A tyrosine on a helix, with a tryptophan next to it, lay at the heart of the site on this target, a helix-turn-helix DNA binding domain protein from unclassified Caudoviricetes. The binder was an antibody Fv, numbered here sequentially along each chain. Every structure and every effect on binding was computed, not measured.

Target sequence: MDQPVTPVVSAAFDNPEEGTTATVDRLVMAASYWKISDSALRTLIYLTALACSSDKVISMTVPTADLDELERRGLARRDASRSDRVVLL

Starting Fv: VH: EVQLVQSGAEVKKPGSSVKVSCKASGGLSSDVIINWVRQAPGQGLEWMGGIFLLYGKTNYAQKFQGRVTITADESTSTAYMELSSLRSEDTAVYFCARTRPGDDDDNYIWGQGTMVTVSS VL: QSVLTQPPSASGTPGLRVTISCSGSSSNSGLGVVNWYQHLPGTAPKLLIHSNDKRASGVPDRFSGSKSGTSASLAISGLQSEDEADYYCAAERPLYFAWVFGGGTKLTVL

In silico complex, binder last:
């Protein structure tokens, strides 16, 4: 059975300037310190690329479990009003 | 099993510096952060800063920015915290703590503490 | 700078349940990963709860933690006299790998 998926139409950094300058550090922390799953790390990379692009118009789907893991670790959250919008923290 | 052993108590004069060591008896892996936390008499726990060993990247609490320097020597498995321009309110017990998130019992290991007294 | 808010004191009756709250100063930043410590001054803090709700090894199952949004809670059921201590929440933030401590809660068992 396939895992549940969540559509994502946008991602943004909570603090755009800080998030952009810390992109590599964020991924290293996620992988090496927090040791999130390989699936969640791949999802975080995709969300980071989405947040860094100024021309996003294409939605994607990600495993819901990955978003749950990222949110539990404080690495991301879903927008309170729209679950298809993600903020990278 | 990893234990953190800190250097002994120190008595310092105002305006001087102190450097506290924290040695990991079982070695240090690169995937950990060494944090420094202090408690002044009658006060709560206060995070001062930490170092992520993979990069040697440091982060300091704003209150201590410019006065604290945290370093590590991986060859000796020892981390250091140096606090400069000491004042009487810096009298405290200073702890190091090694952290690594996860389910293992040894994810959060604390040193025994080092008393630093600042008096004239 | 973010500060975690805890009640400065709490009290409970032996055998009953007490909860200690921990909340962030801003709903925008969230709490990150929350840990709970039992602390007697002059000694190293003892980890009770890590990863928001995971009990550390050797900690009795009457201790439990939870986190929701910008708040976290430590619950102690079956309260015993040896539970008298200071209790601190601490949040780990992913980007900064920084800890933010709560002000601590002095628990009295009556």
């Amino acid at each position: 059975m396939d895992q549940p998926v969540t559509p994502v139409v946008s991602a943004a950094f909570d603090n755009p300037e800080e998030g952009t300058t810390a992109t590599v550090d964020r991924l290293v922390m996620a992988a090496s310190y927090w040791k999130i799953s390989d699936s969640a790390l791949r999802t975080l990379i995709y969300l980071t690329a989405l947040a860094c692009s100024s021309d996003k118009v294409i939605s994607m789907t990600v495993p819901t479990a990955d978003l749950d893991e990222l949110e539990r670790r404080g690495l991301a959250r879903r927008d309170a009003s729209r679950s298809d919008r993600v903020v990278l923290l | 099993e990893v234990q953190l052993v800190q250097s002994g108590a120190e008595v310092k004069k105002p305006g001087s510096s102190v450097k506290v060591s924290c040695k990991a008896s079982g070695g240090l892996s690169s995937d950990v952060i060494i944090n420094w936390v202090r408690q002044a008499p009658g006060q709560g726990l206060e995070w001062m800063g930490g170092i992520f060993l993979l990069y040697g990247k440091t982060n300091y609490a704003q209150k201590f920015q410019g006065r604290v320097t945290i370093t590590a020597d991986e060859s000796t498995s020892t981390a250091y915290m140096e606090l400069s321009s000491l004042r009487s309110e810096d009298t405290a017990v200073y702890f190091c703590a090694r952290t690594r998130p996860g389910d293992d019992d040894d994810n959060y290991i604390w040193g025994q503490g080092t008393m630093v007294t600042v008096s004239s | 700078q973010s500060v975690l808010t805890q009640p400065p004191s709490a009290s409970g009756t032996p055998g009953l349940r007490v909860t200690i709250s921990c909340s962030g100063s801003s709903s925008n930043s969230g709490l990150g990963v929350v840990n709970w410590y039992q602390h007697l001054p002059g000694t190293a803090p003892k980890l009770l709860i890590h990863s928001n709700d995971k009990r550390a090894s050797g900690v009795p199952d009457r201790f439990s933690g939870s986190k929701s949004g910008t708040s976290a809670s430590l619950a102690i059921s079956g309260l015993q006299s040896e539970d008298e201590a200071d209790y601190y929440c601490a949040a780990e933030r992913p980007l900064y790998f920084a800890w933010v401590f709560g002000g601590g809660t002095k628990l009295t068992v009556l």

In the starting design, the first lead, both CDR3 loops met that aromatic pair, target Tyr33 and Trp34. CDR-H2 lay along the target helix from Asp25 to Tyr33, and CDR-L1 and CDR-L2 reached target Arg73 and Arg72.

The first variant, heavy-chain K57R, replaced a CDR-H2 lysine that formed a salt bridge with target Asp25. Predicted affinity was essentially unchanged, and lysine stayed. Arginine made the same bridge, suggesting that either positive side chain could serve.

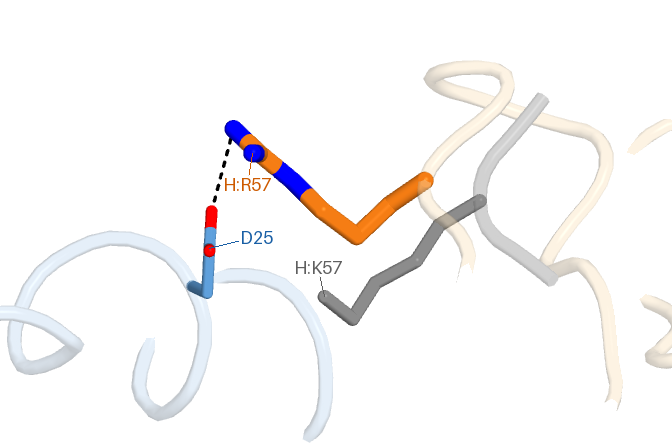
Heavy-chain K57R beside target Asp25, with the old side chain in gray, the new one in orange and the target in blue. In every panel, a dashed line is a polar contact in that particular model; only those that persist from model to model count as bonds in the text.

Heavy-chain I33T and light-chain L95F altered an isoleucine resting on target Tyr33 and a leucine against target Glu18 and Ala22. The pair was level with the current lead by the score and was dropped. Threonine added a hydrogen bond to Tyr33, while phenylalanine lay against target Arg26, Leu44, Leu75 and Leu89, without evident net benefit.

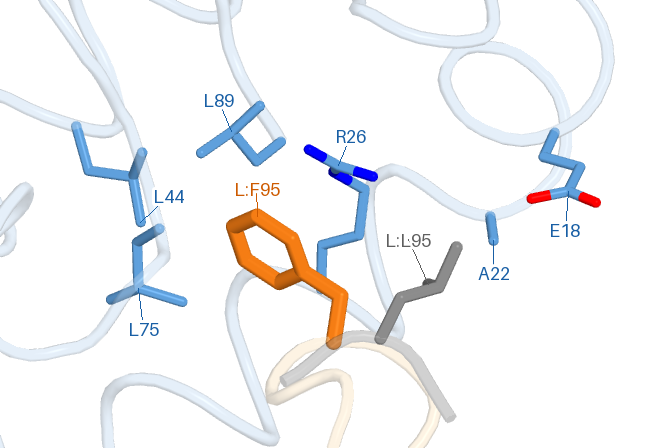
Light-chain L95F with target Glu18, Ala22, Arg26, Leu44, Leu75 and Leu89.

Light-chain V33A and S51G trimmed a CDR-L1 valine touching target Trp34 and Arg73 and a CDR-L2 serine that grazed Arg73. The model found the variant about as likely to bind, so the lead stood. Alanine only brushed target Arg72 and glycine made no lasting contact, which suggested that the original side chains contributed little here.

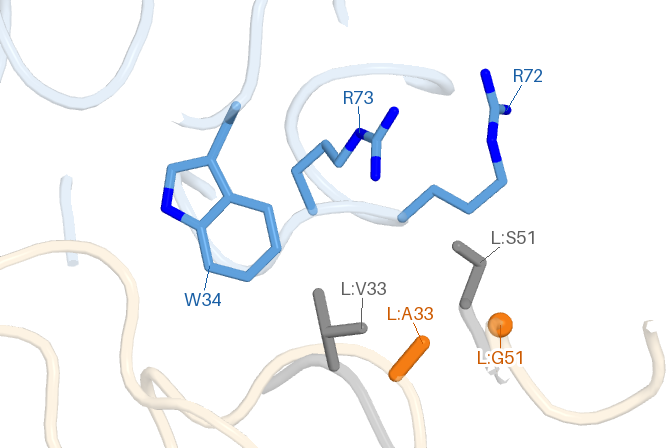
Light-chain V33A and S51G with target Trp34, Arg72 and Arg73.

In CDR-H3, heavy-chain R100V removed an arginine that scarcely reached target Tyr33. There was no appreciable predicted gain or loss, and the mutation was not kept. Valine was just as peripheral, probably explaining the indifference.

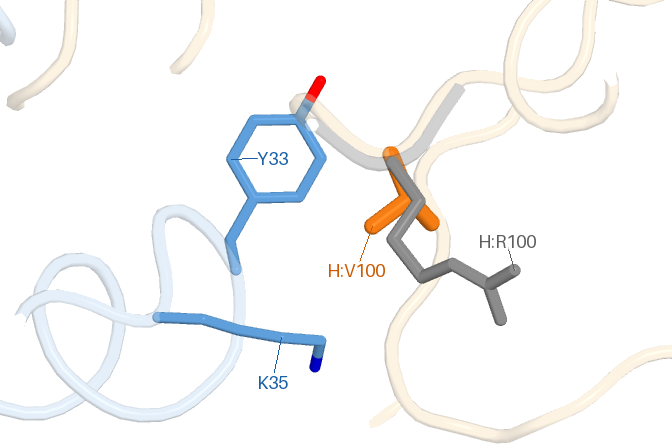
Heavy-chain R100V with target Tyr33 and Lys35.

Light-chain P94S exchanged a CDR-L3 proline nestled against target Trp34, Gly74 and Leu75. Predicted affinity rose, and this variant became the current lead. Serine still touched Trp34 and Leu75 but also hydrogen-bonded to the Gly74 backbone, while light-chain Ser29 gained a bond to target Asp14. A small hydroxyl group can satisfy exposed loop backbone as proline cannot, a likely source of the gain.

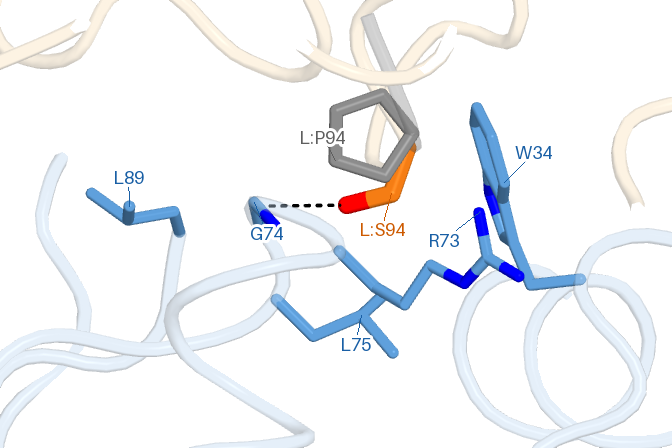
Light-chain P94S with target Trp34, Arg73, Gly74, Leu75 and Leu89.

The next variant combined heavy-chain F52L and Y55V with light-chain S94E and Y96F. The heavy-chain phenylalanine had covered target Met29, Ser32 and Tyr33, and the nearby tyrosine had met target Asp25 and Val28. On the light chain, the serine had bonded to target Gly74 and the tyrosine to target Glu18. Predicted affinity fell sharply, and the set was rejected. The model could not place the antibody reliably, so contacts offered no explanation.

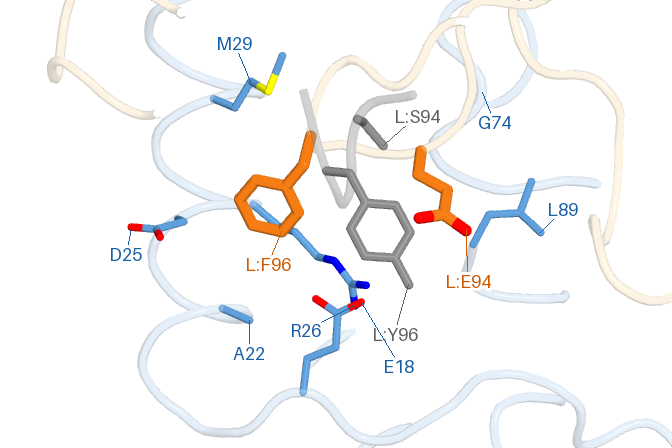
Light-chain S94E and Y96F with target Glu18, Ala22, Asp25, Arg26, Met29, Gly74 and Leu89.

Heavy-chain Y55L changed only the tyrosine that hydrogen-bonded to target Asp25 and leaned on target Val28. By the score it roughly matched the current lead, which was retained. Leucine touched both residues without the hydrogen bond, so nonpolar contact appeared sufficient.

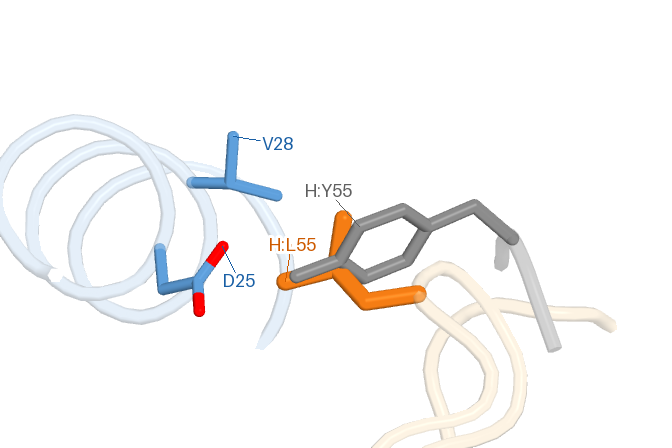
Heavy-chain Y55L with target Asp25 and Val28.

Heavy-chain F52L, K57Y and T99E were joined by light-chain F97Y. The old heavy-chain residues had respectively covered target Met29, Ser32 and Tyr33, paired with Asp25, and hydrogen-bonded to Tyr33; the light-chain phenylalanine had touched Met29. The combination was predicted to impair binding severely and was discarded. No dependable structure of the complex emerged, and the loss could not be assigned to one mutation.

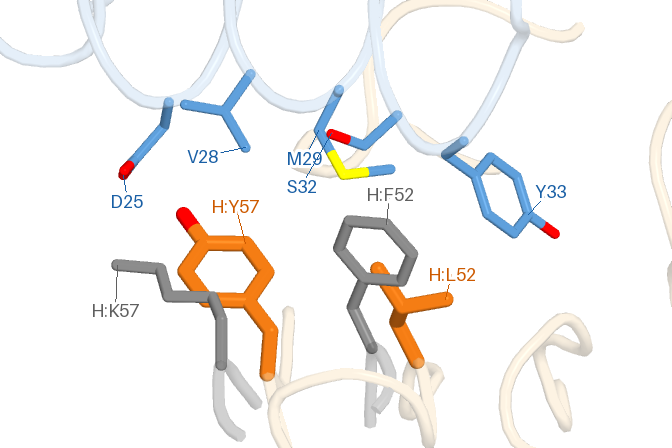
Heavy-chain F52L and K57Y with target Asp25, Val28, Met29, Ser32 and Tyr33.

On its own, heavy-chain F52I replaced the ring spanning target Met29, Ser32 and Tyr33. This variant was inferior by the score, and phenylalanine stayed. Isoleucine reached only Met29, suggesting that a branched aliphatic group could not cover the helix face as a broad, flat ring did.

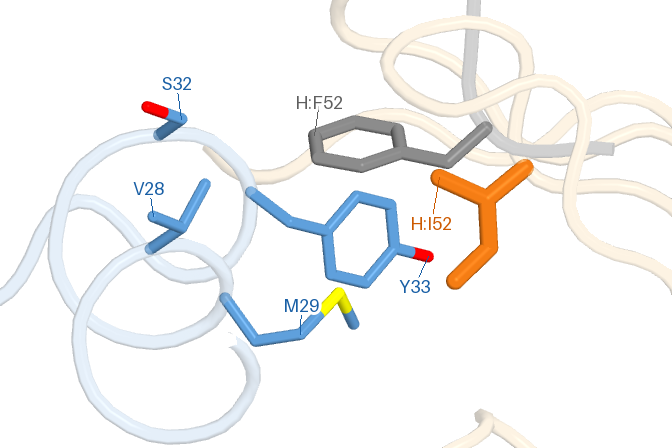
Heavy-chain F52I with target Val28, Met29, Ser32 and Tyr33.

Light-chain L31S and L95R replaced two leucines, the first without stable target contact and the second now only skimming target Glu18, Ala22, Arg26 and Leu89. A predicted gain made this variant the current lead. Both new residues touched Leu89, and arginine formed a salt bridge with Glu18 while lying against Arg26 despite their like charges. Light-chain Ser51 also bonded to target Arg73, and the light-chain Ser94 backbone to target Trp34. Polar side chains may have suited this charged edge better, although neither mutation was tested alone.

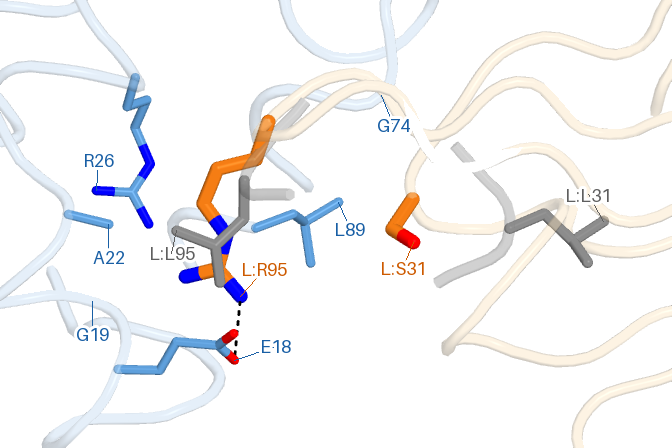
Light-chain L95R and L31S with target Glu18, Gly19, Ala22, Arg26, Gly74 and Leu89.

At the same positions, light-chain S31D and R95L replaced the serine on target Leu89 and the arginine paired with target Glu18. The result was less likely to bind, by the model, and was set aside. Aspartate bridged to target Arg77 but sat near the negative target Asp14, and leucine kept only the contact with target Arg26. Repulsion, the missing Glu18 bridge and lost hydrogen bonds to target Arg72 and Arg73 could each have contributed.

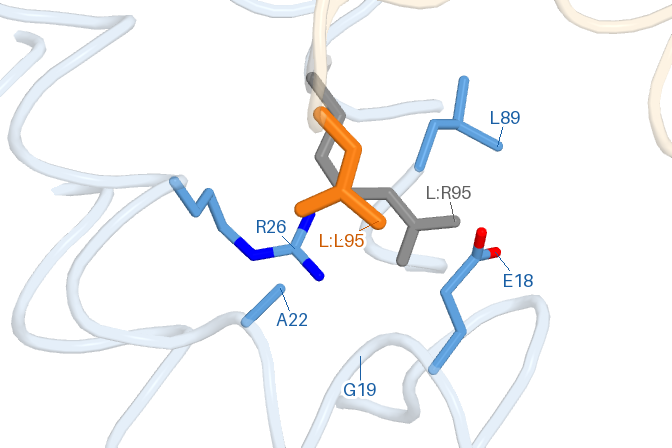
Light-chain R95L with target Glu18, Gly19, Ala22, Arg26 and Leu89.

Heavy-chain T99V and P101L came with light-chain E92L and S94A. The threonine and glutamate had hydrogen-bonded to target Tyr33, the proline had rested on Tyr33 and Trp34, and the serine had engaged Trp34 and target residues Arg73 to Leu75. The predicted loss was large, leaving the lead unchanged. The binding geometry was too uncertain to interpret, though stripping polar partners from around the aromatic pair was a plausible cause.

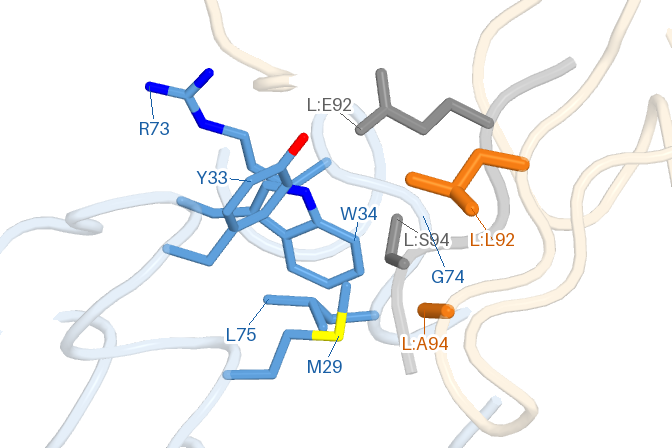
Light-chain S94A and E92L with target Met29, Tyr33, Trp34, Arg73, Gly74 and Leu75.

Another variant carried heavy-chain I34L, L54F and N107E with light-chain Y96T. The isoleucine and asparagine had no persistent target contact, the leucine grazed target Val28 and Ser32, and the tyrosine hardly met target Glu18. Predicted affinity rose markedly, and all four mutations entered the current lead.

Of the new residues, only heavy-chain Phe54 made steady contact, settling on target Val28 and Ser32. Elsewhere, target Arg73 gained a salt bridge from heavy-chain Asp106 and a hydrogen bond from the heavy-chain Gly102 backbone, and light-chain Arg93 paired with target Asp14. Some contacts disappeared, including the bond from light-chain Glu92 to target Tyr33. Fuller coverage of the helix and adjusted loops may both have helped, but no single mutation could be credited.

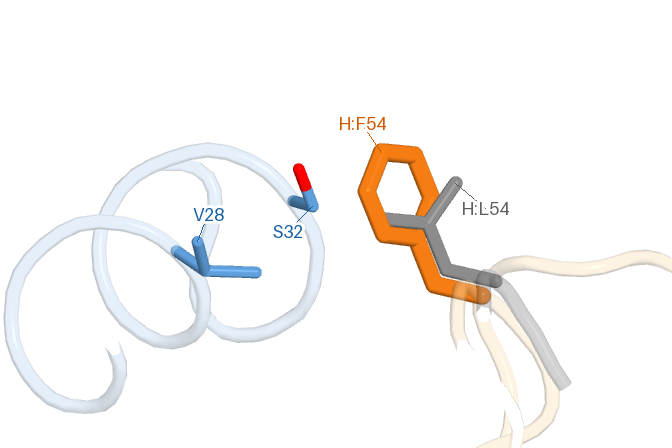
Heavy-chain L54F with target Val28 and Ser32.

Heavy-chain D31Y, R100M and P101R were then combined with light-chain R95S. On the heavy chain, the aspartate had paired with target Lys35, the arginine had sat near that same lysine, and the proline had touched target Tyr33 and Trp34. The light-chain arginine had stretched across target Ala22, Asp25, Arg26 and Leu89. The variant proved far inferior by the score and was dropped. Tyrosine met target Ser32 instead of Lys35, methionine only grazed Tyr33, and serine gave up Ala22 and Asp25. The new arginine bonded to Tyr33 but approached target Arg73, so poorer charge matching was one likely factor.

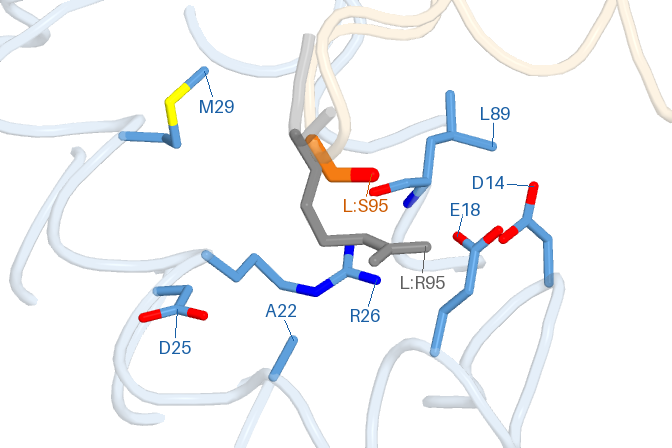
Light-chain R95S with target Asp14, Glu18, Ala22, Asp25, Arg26, Met29 and Leu89.

Heavy-chain I33L and F54D altered contacts with target Tyr33 and with target Val28 and Ser32, while the accompanying light-chain S94T and F97Y altered the serine beside target Trp34 and the ring on target Met29. By the model, binding became much less likely, and the lead was retained. Leucine and tyrosine kept their predecessors' partners, and threonine bonded to the target backbone but no longer rested on target Leu75. Aspartate scarcely reached Ser32, so trading a ring for a charge beside nonpolar Val28 was a reasonable, unproven explanation.

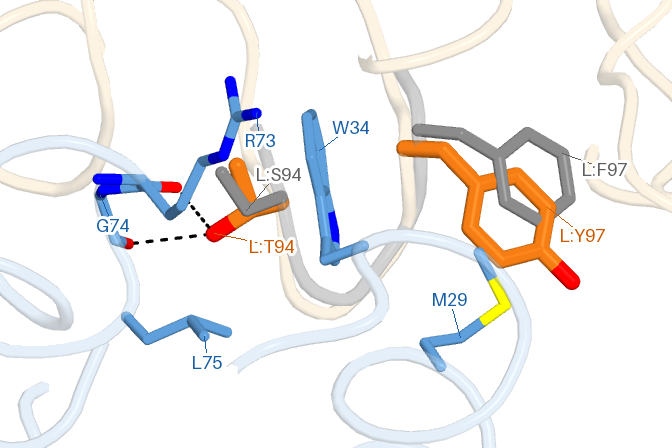
Light-chain S94T and F97Y with target Met29, Trp34, Arg73, Gly74 and Leu75.

Light-chain S31K and R95G replaced a serine in glancing contact with target Asp14, Gly74, Arg77 and Leu89, and the arginine lying across target Ala22, Asp25, Arg26 and Leu89. Predicted affinity fell, and neither was kept. Lysine bridged to target Glu18 and touched Leu89, but glycine made only faint contacts, and salt bridges to target Arg73 and Asp14 vanished elsewhere. Losing the long side chain may have loosened CDR-L3.

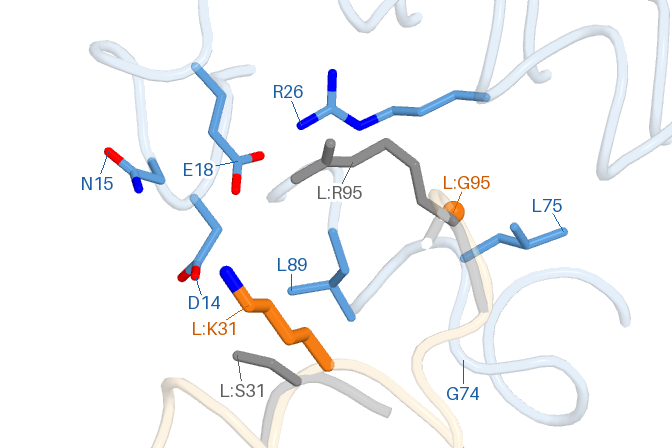
Light-chain R95G and S31K with target Asp14, Asn15, Glu18, Arg26, Gly74, Leu75 and Leu89.

Heavy-chain D31W, T99W and P101D were tried with light-chain G32H. The old residues had supplied, in order, the bridge to target Lys35, a hydrogen bond to target Tyr33, contact with the aromatic pair, and a light touch on target Gly74 and Leu89. The set was predicted to impair binding greatly and was rejected. No trustworthy arrangement was found, so crowding by the larger side chains remained conjecture.

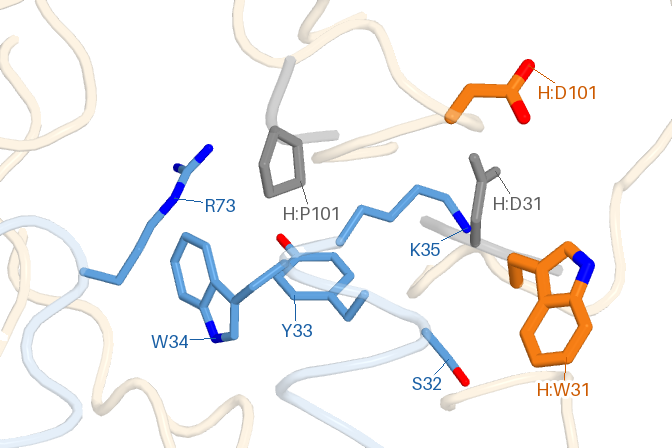
Heavy-chain D31W and P101D with target Ser32, Tyr33, Trp34, Lys35 and Arg73.

The best design overall thus carried heavy-chain I34L, L54F and N107E and light-chain L31S, P94S, L95R and Y96T. It was far superior to the start by the score, and its interface was modelled with confidence.

Final Fv: VH: EVQLVQSGAEVKKPGSSVKVSCKASGGLSSDVILNWVRQAPGQGLEWMGGIFLFYGKTNYAQKFQGRVTITADESTSTAYMELSSLRSEDTAVYFCARTRPGDDDDEYIWGQGTMVTVSS VL: QSVLTQPPSASGTPGLRVTISCSGSSSNSGSGVVNWYQHLPGTAPKLLIHSNDKRASGVPDRFSGSKSGTSASLAISGLQSEDEADYYCAAERSRTFAWVFGGGTKLTVL

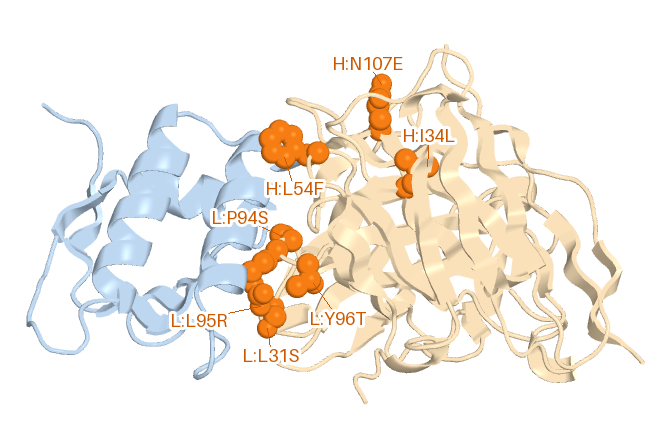
The whole final complex, with the target in pale blue, the binder in pale orange and side chains that differ from the start as orange spheres.

The predictions favored a binder that covered target Val28, Met29 and Ser32 with nonpolar rings: heavy-chain Phe52 and Phe54 and light-chain Phe97, of which only Phe52 was tested in isolation. Around target Tyr33 and Trp34 they favored compact residues, namely heavy-chain Thr99 and Pro101 and, on the most direct evidence, light-chain Ser94 with its hydrogen bond to the target backbone. At the rim, the preferred design offered heavy-chain Asp31 and Asp106 to target Lys35 and Arg73, a positive heavy-chain residue 57 to target Asp25, and light-chain Arg93 to target Asp14. A long light-chain Arg95 with a small, neutral light-chain Ser31 suited the area around target Leu89.

Leucine at heavy-chain position 55 and valine at heavy-chain position 100 were tolerated. The predictions argued against removing the ring at heavy-chain position 52 and, from combined mutations only, against placing a negative charge beside target Val28, shortening light-chain Arg95, or replacing the compact residues around the aromatic pair with bulky or charged ones.